# Side-chain replacements in a nanobody against a PemK/MazF toxin

The target is a bacterial PemK/MazF family toxin of a type II toxin-antitoxin system.

Target sequence: MTSNRPFPPASFPQIGEVYWVNLPNQPNDPHQPRTAIVISPNGRNKSCNDIIVVPTTSSAKFRAHPLVHVLLPAGEGGLKRNSIVRCDQVTTIDKSLLGSGALGSPIGAKYQEQIIRGVRRAIADPTA

Starting nanobody, numbered sequentially along the chain: QVQLVESGGGLVQAGGSLRLSCAASGNIYNILDVGWYRQTPGSQRELVATIDNILGRRAGNTNYVDSVKGRFTISGDNAKNTVYLQMSSLKPEDTAVYYCNLTDINRPNKRVYLYWGQGTQVTVSS

Predicted starting complex, target first:
């Protein structure tokens, strides 16, 4: 480890990391900014100005749909609350819309797989 | 610019207690939440405890990882911009560097700022 900081940021957002973001396609959303999970591959995350994310919600009033939402426990990815990943809200955003750093380490591989499957279902992939 | 300073760590025997403090200074807009995390060498940082809604007179909502429930208590003192982690019944597996994290939001521009402290070592001997 070459840094004395407890959680040194990478030079670009990493797949599976959770960030606070302002979602540009919902400018009147009263719950913005939201946390979101980077799901684009690291090649894109490094080389392009934009990345692909899926937002989360911790709202007690949100009703999860099991095919397109994934439950994350508090602590996963640095999230401070139990959260629901809204895979049907997949969004491309400019990296400049990200908050100042990732909340924590990338979410576990099992959750990344569930989220990818949820996105595939949300875009009508019949094999998902 | 916001700075977080943790204190209160040290060496303690198993079964003992410590109180960690996280003091925030600088231009804070609106605190969304504060959390305590811990990390051992070679491992990823893990969440320990969080508190939100620490503004005003109301008690904030808290959350704890299962391994510390009933033993650790997170609390805040808004007058001092300080968050505490009271640790009781300490076990050797609680040995780690403990970091506090503060989430601040500038509501007019919706920009979120994450701040981390430098950490305080907690060592629990058997």
């Amino acid at each position: 480890m070459t840094s004395n900081r407890p959680f040194p940021p990478a030079s670009f957002p990493q797949i599976g990391e959770v960030y606070w973001v302002n979602l540009p396609n919902q400018p009147n959303d009263p719950h913005q900014p939201r946390t979101a999970i980077v799901i684009s591959p690291n090649g894109r995350n490094k080389s392009c100005n934009d990345i692909i994310v899926v937002p989360t919600t911790s709202s007690a009033k949100f009703r999860a749909h099991p095919l397109v939402h994934v439950l994350l426990p508090a602590g996963e990815g640095g999230l401070k609350r139990n959260s629901i990943v809204r895979c049907d809200q997949v969004t491309t955003i400019d990296k400049s819309l990200l908050g100042s750093g990732a909340l924590g380490s990338p979410i576990g591989a099992k959750y990344q797989e569930q989220i990818i499957r949820g996105v595939r279902r949300a875009i009508a992939d019949p094999t998902a | 610019q916001v700075q977080l300073v943790e204190s209160g760590g040290g060496l303690v025997q198993a079964g003992g207690s410590l109180r960690l403090s996280c003091a925030a200074s600088g231009n804070i807009y609106n605190i969304l939440d504060v959390g305590w995390y811990r990390q051992t060498p070679g491992s990823q940082r893990e969440l320990v405890a969080t508190i939100d809604n620490i503004l005003g007179r109301r008690a904030g909502n808290t959350n704890y990882v299962d391994s510390v429930k009933g033993r650790f208590t997170i609390s805040g003192d808004n007058a001092k911009n300080t968050v505490y982690l009271q640790m009781s019944s300490l076990k050797p597996e609680d040995t780690a560097v403990y970091y506090c994290n503060l989430t601040d939001i500038n509501r007019p521009n919706k920009r979120v700022y994450l701040y981390w402290g430098q950490g305080t070592q907690v060592t629990v001997s058997s």

All structures and binding outcomes described here are computed predictions, not measurements.

## Round 1: L32F

The replacement L32F, in CDR1, is predicted to impair binding severely, so the starting design remains the reference for comparison. Its leucine rests against the indole ring of target W20. Phenylalanine is also hydrophobic, but may be too large and rigid for the space. The variant cannot be placed reliably on the target, so its own contacts are unknown.

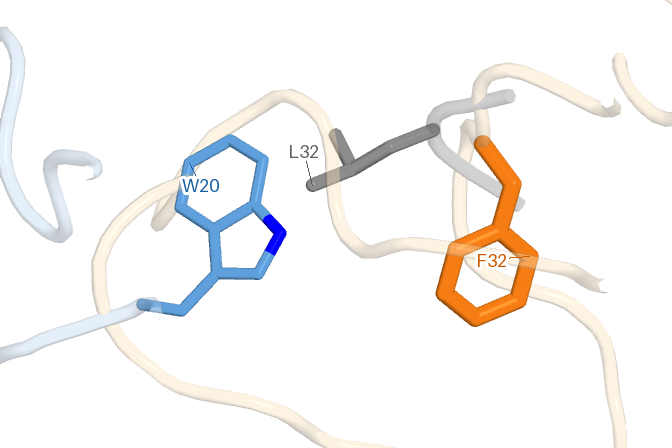
L32F beside target W20, overlaid on the reference pose, with the old side chain in gray, the new one in orange and the target in blue. Dashes in these pictures mark polar contacts in a single prediction; the text goes by what most predictions agree on, which may be fewer bonds.

## Round 2: K110L

K110L, in CDR3, gives a much poorer predicted binder and is set aside. The lysine hydrogen-bonds to target N22 through its backbone, which leucine could in principle do as well. The contacts therefore do not explain why the variant lacks a well-defined binding mode.

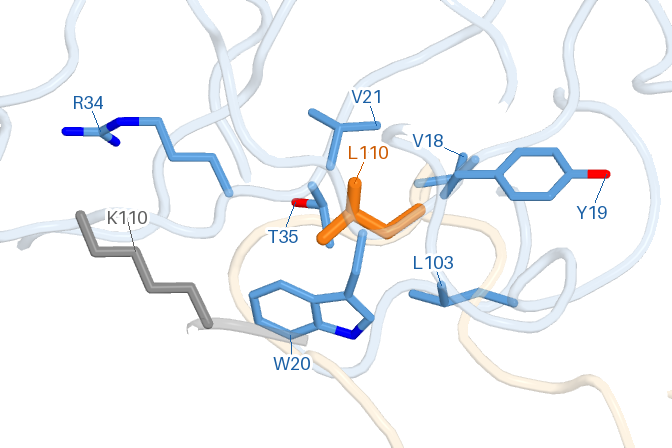
K110L overlaid on the reference pose, with target residues including Y19, W20, V21 and R34.

## Round 3: V34L

Predicted binding is greatly impaired by V34L, and the reference stands. This CDR1 valine only grazes target K80, and the leucine variant yields no dependable complex. Position 34 may face the nanobody's core, where a larger side chain could displace neighbouring interface residues.

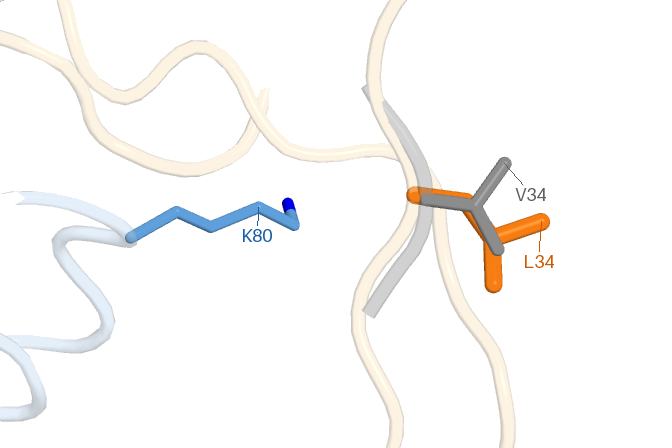
V34L near target K80, superimposed on the reference pose.

## Round 4: R111L

R111L, in CDR3, is predicted to improve binding, and the variant becomes the reference. The arginine makes only glancing contact with target S96 and L98, whereas leucine settles against target L97 in a helical segment. The gain probably comes from exchanging a flexible, loosely engaged charge for a contact between two nonpolar side chains.

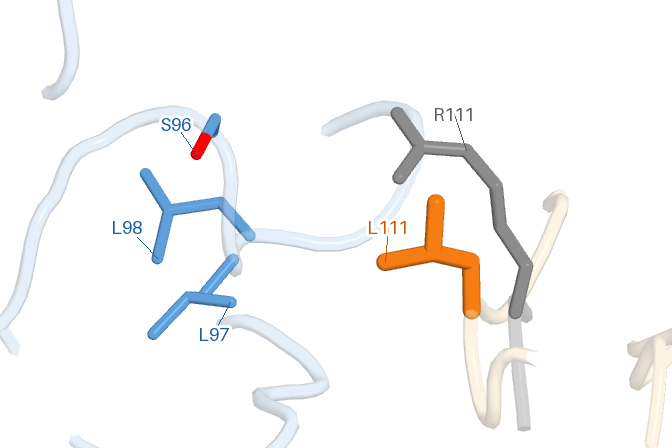
R111L with target S96, L97 and L98.

## Round 5: N101F

With N101F, the nanobody is a far poorer predicted binder, so asparagine stays. This CDR3 residue hydrogen-bonds to target K80, and no reliable arrangement emerges for the variant. Phenylalanine has no side-chain oxygen to offer the lysine, and either that loss of polarity or a poor fit among its present neighbours could be responsible.

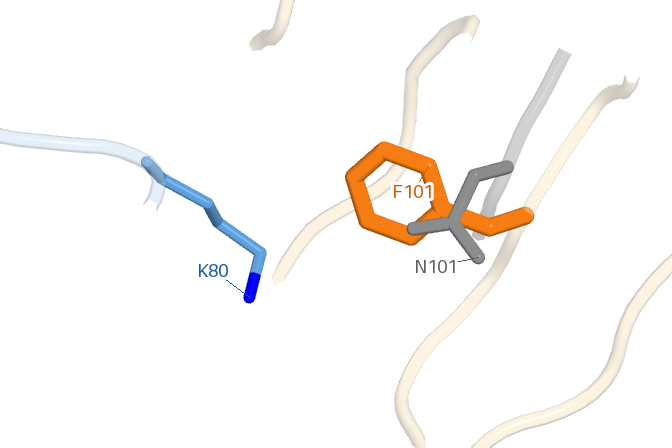
N101F beside target K80.

## Round 6: D33G

D33G is predicted to impair binding sharply and is not kept. In the reference, this CDR1 aspartate lies against target K80 and forms a salt bridge with it. Glycine can supply neither side-chain interaction and also makes a loop more flexible. Any of these effects might account for the variant's uncertain placement.

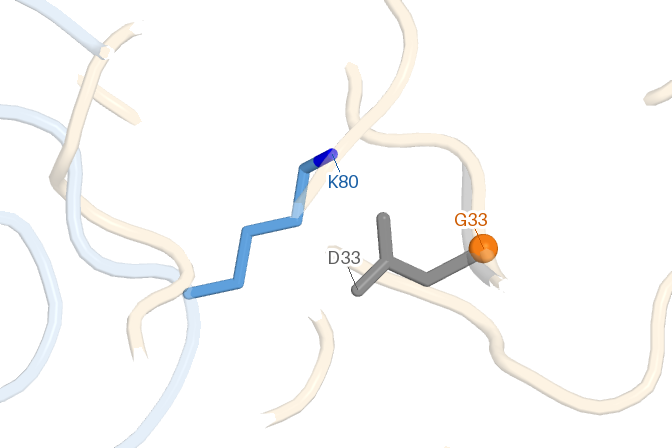
D33G and target K80, shown in the reference pose.

## Round 7: L114E

A much poorer predicted binder results from L114E, in CDR3, leaving the reference unchanged. The leucine touches target L103 while its backbone hydrogen-bonds to target S100. The variant has no trustworthy pose, plausibly because a carboxylate would have to shed water to sit against this nonpolar neighbour.

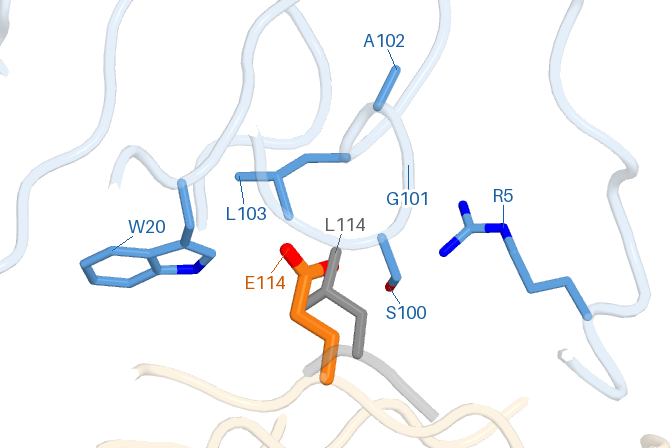
L114E among target R5, W20 and S100 to L103.

## Round 8: L32F

Tried again, now in a nanobody carrying R111L, L32F is still predicted to impair binding severely and is dropped. As before, leucine contacts target W20 and the phenylalanine variant cannot be positioned with confidence. The repetition suggests a local problem of shape that the gain in CDR3 does not offset.

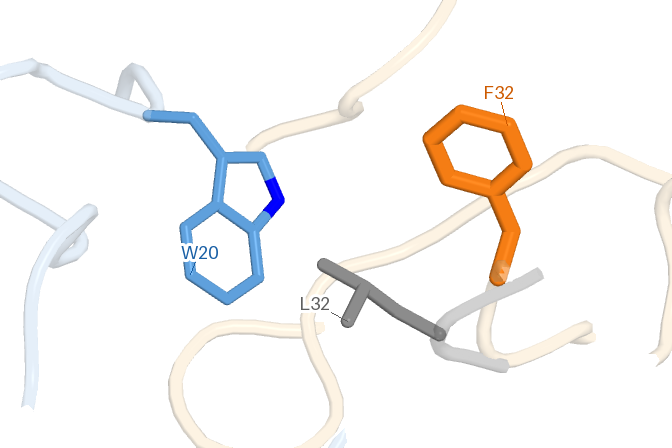
L32F next to target W20, laid over the reference pose.

## Round 9: D33W

D33W makes a far poorer predicted binder, and aspartate is retained. Tryptophan cannot reproduce the salt bridge to target K80, and the modelled complex becomes unreliable. Since both a tiny and a bulky residue fare badly here, the missing negative charge is a likelier common cause than size.

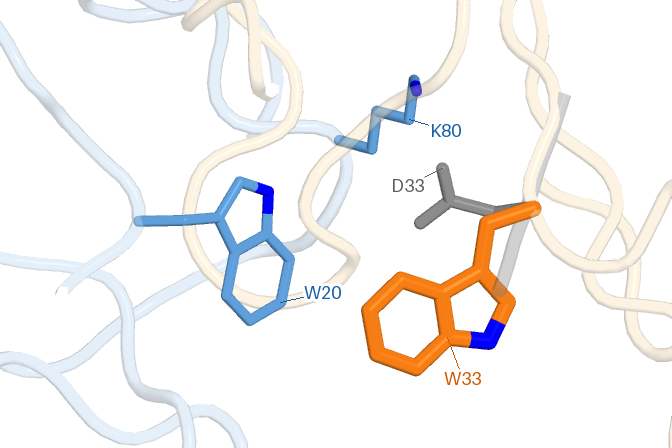
D33W overlaid on the reference pose, with target W20 and K80.

## Round 10: T50R

In CDR2, T50R is predicted to impair binding heavily and is discarded. The compact threonine sits against target K80, while the arginine variant has no clear docking position. A long, positive side chain would probably be both crowded and repelled near target K80 and R81.

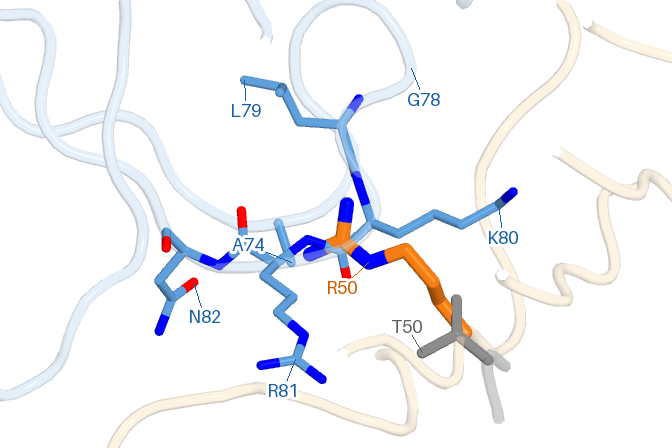
T50R in the reference pose, with target A74 and G78 to N82.

## Round 11: T103D and I105Y

Together, the CDR3 replacements T103D and I105Y give a far better predicted binder, and both enter the reference.

Binder T103 lies against target W20 and hydrogen-bonds to target K80. Aspartate keeps the packing, adds a hydrogen bond to W20 and engages K80 in a salt bridge. A carboxylate suits this spot because it can both accept a bond from an indole NH and pair with a lysine's charge. At binder position 105, tyrosine preserves isoleucine's contact with target P33 and adds a hydrogen bond to target N22.

Nearby, binder D33 shifts its salt bridge from target K80 to R81, binder T50 gains a hydrogen bond to the K80 backbone, and binder L47 loses contact with K80. The gain plausibly reflects polar bonds added to existing packing, though this round cannot apportion it between the replacements.

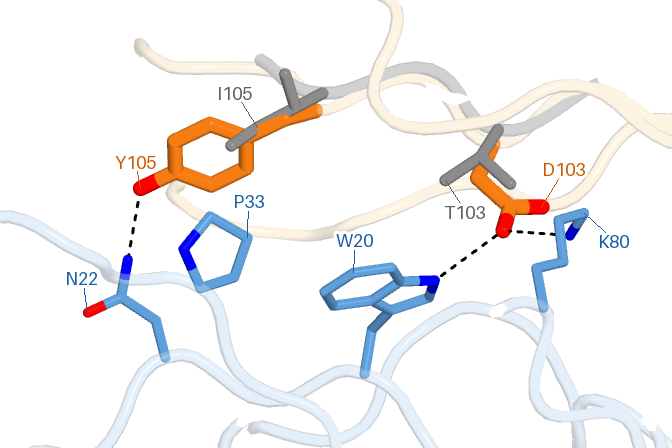
T103D and I105Y with target W20, N22, P33 and K80.

## Round 12: Y105S

Y105S is predicted to impair binding, so tyrosine stays. Serine retains a hydroxyl, but loses the hydrogen bond to target N22 and scarcely reaches target P33. The tyrosine ring appears to serve twice, as a flat surface against the proline and as a spacer that delivers the hydroxyl to its partner.

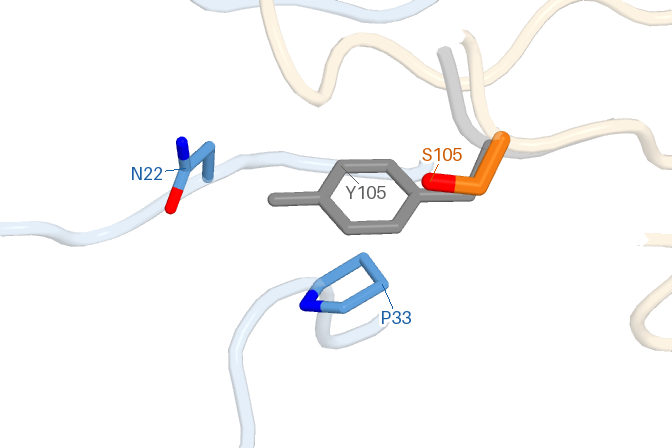
Y105S with target N22 and P33.

## Round 13: N101Y

N101Y yields a better predicted binder and is carried into the reference. Asparagine's hydrogen bond to target K80 gives way to tyrosine packing against that lysine. In the binder framework, Y37 gains a hydrogen bond to the backbone of target L103, R45 meets target G104, and L47 trades target A74 for K80. Binder D33 loses its contacts with target K80 and R81.

The benefit may lie partly in this wider adjustment. The contrast with phenylalanine in round 5 could reflect tyrosine's hydroxyl, the arrival of binder D103 and Y105 in the meantime, or both.

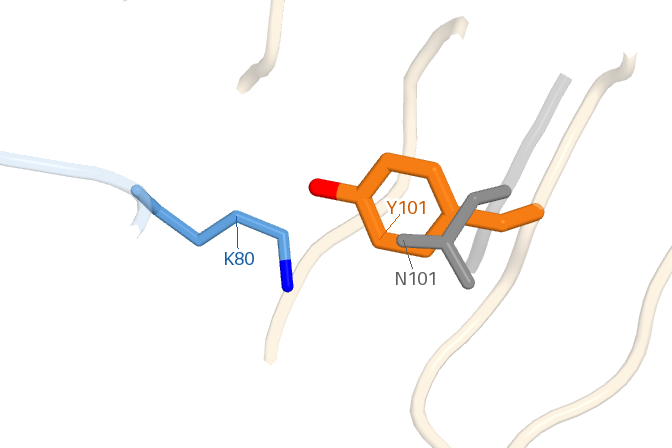
N101Y beside target K80.

## Round 14: L114Y

L114Y is predicted to impair binding greatly, and leucine remains. Leucine contacts target G101 and makes a backbone hydrogen bond to target S100. Tyrosine loses that bond, although it bonds to the backbones of target W20 and G101 and lies against W20, S100, G101 and L103.

Elsewhere, contacts form with target P6 and R81, but binder Y37, Q39 and Q44 lose their links to target L103, F7 and S105, respectively. The larger ring may shift the nanobody out of register, so that richer local contacts come at the expense of the whole interface.

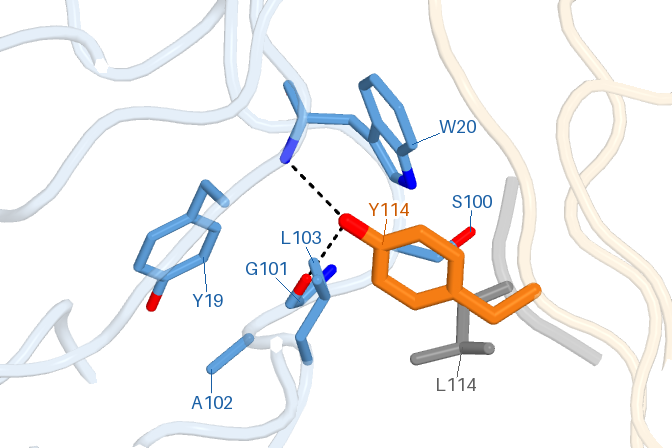
L114Y among target Y19, W20 and S100 to L103.

## Round 15: Y101F and Y113D

Combining Y101F and Y113D in CDR3 produces a poorer predicted binder, and neither is adopted. Phenylalanine leans on target K80 as tyrosine does, and binder position 113 only brushes target S100 in either form. Binder D33 and L114 regain contacts, but binder Q39 leaves target F7, and the backbones of binder N61 and T62 lose their hydrogen bonds to target R81. A role for the hydroxyl at 101 would fit, but Y113D could equally be the cause.

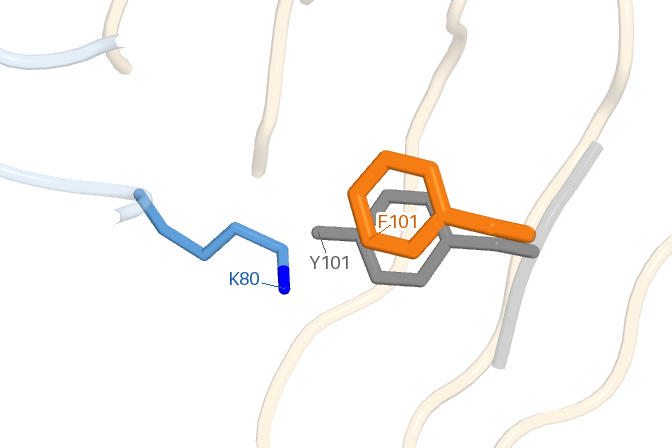
Y101F beside target K80.

## Round 16: D52F and D103K

The pair D52F and D103K is predicted to impair binding drastically, and the reference holds. Binder D52, in CDR2, forms a salt bridge with target R81, while binder D103 pairs with target K80 and bonds to target W20. The variant, which has no credible pose, removes both acids and introduces a positive charge. Lost charge complementarity is a likely explanation, although the two effects cannot be separated.

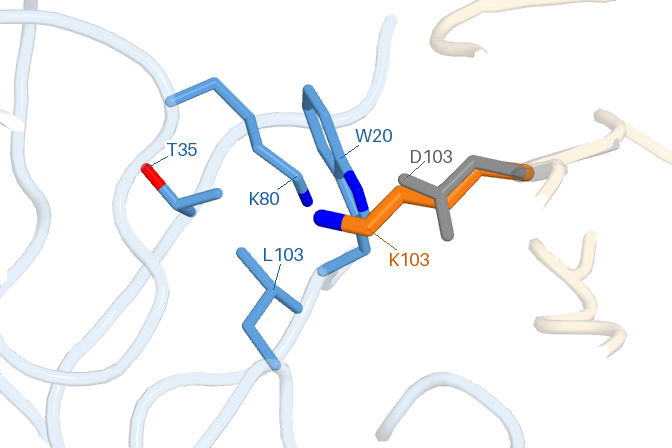
D103K overlaid on the reference pose, with target W20, T35, K80 and L103.

## Round 17: V112N

V112N leaves a much poorer predicted binder and is rejected. This CDR3 valine nestles against target W20 and P33, and shares a main-chain hydrogen bond with target S100. The variant's placement is uncertain. A polar amide probably suits these ring surfaces poorly, and asparagine may also hold an extended backbone less well than valine.

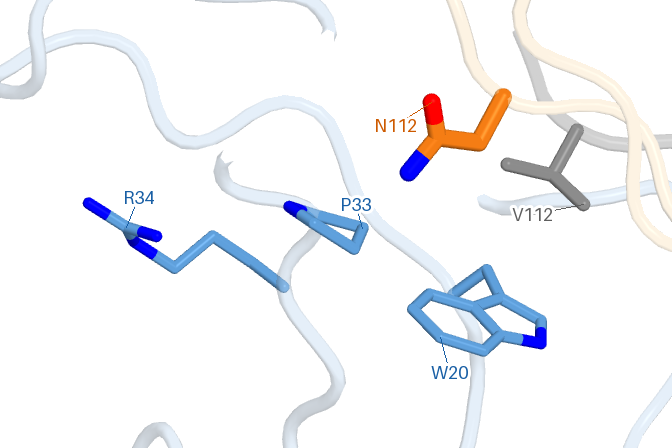
V112N with target W20, P33 and R34.

## Round 18: Y105Q

Y105Q is predicted to impair binding, and the reference keeps its tyrosine. That residue now hydrogen-bonds to target N22 and the backbone of target H31 while covering P33. Glutamine maintains the proline contact but makes neither bond, and added packing by binder Y113 and L114 apparently fails to compensate. A flexible polar side chain seems a poor substitute for a hydroxyl held on a rigid ring.

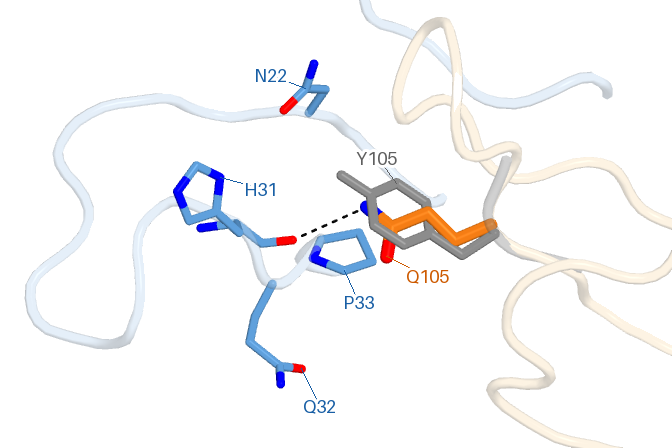
Y105Q with target N22, H31, Q32 and P33.

## The final design and what the target favors

The best design carries N101Y, T103D, I105Y and R111L, all in CDR3. It is a far better predicted binder than the starting nanobody, and its interface is modelled with confidence.

Final sequence: QVQLVESGGGLVQAGGSLRLSCAASGNIYNILDVGWYRQTPGSQRELVATIDNILGRRAGNTNYVDSVKGRFTISGDNAKNTVYLQMSSLKPEDTAVYYCYLDDYNRPNKLVYLYWGQGTQVTVSS

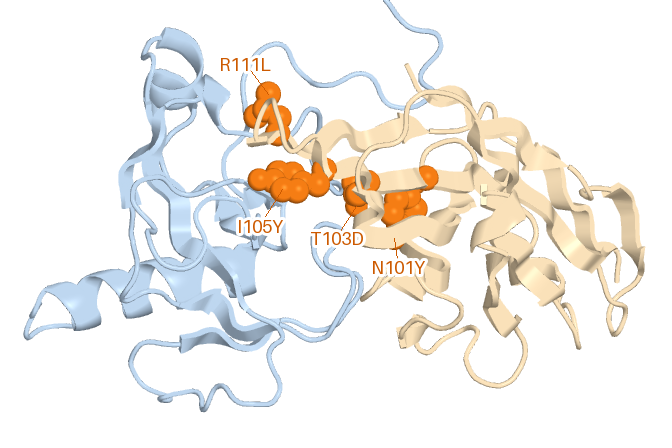
The final complex, with the target in pale blue, the binder in pale orange and the side chains that differ from the start as orange spheres.

The predictions favor acidic partners for target K80 and R81, supplied by binder D103 and D52, with compact T50 and, in this setting, Y101 against the lysine. Designs that add positive charge here fare badly. Binder D33 is prudent to keep, although it was tested only while paired with K80, a contact the final design lacks.

Around target W20 and P33, the predictions favor modest aliphatic side chains at binder L32 and V112, and a tyrosine at 105 that combines packing with hydrogen bonding. Leucine at binder 111 suits target L97, while binder V112 and L114 hold target S100 through their backbones. Framework residues, including Y37, R45, Y99 and W116, complete the modelled interface but are untested.

The changes to avoid in the binder are extra bulk at 32, 34 and 114, a polar amide at 112, an acid at 114, and leucine at 110.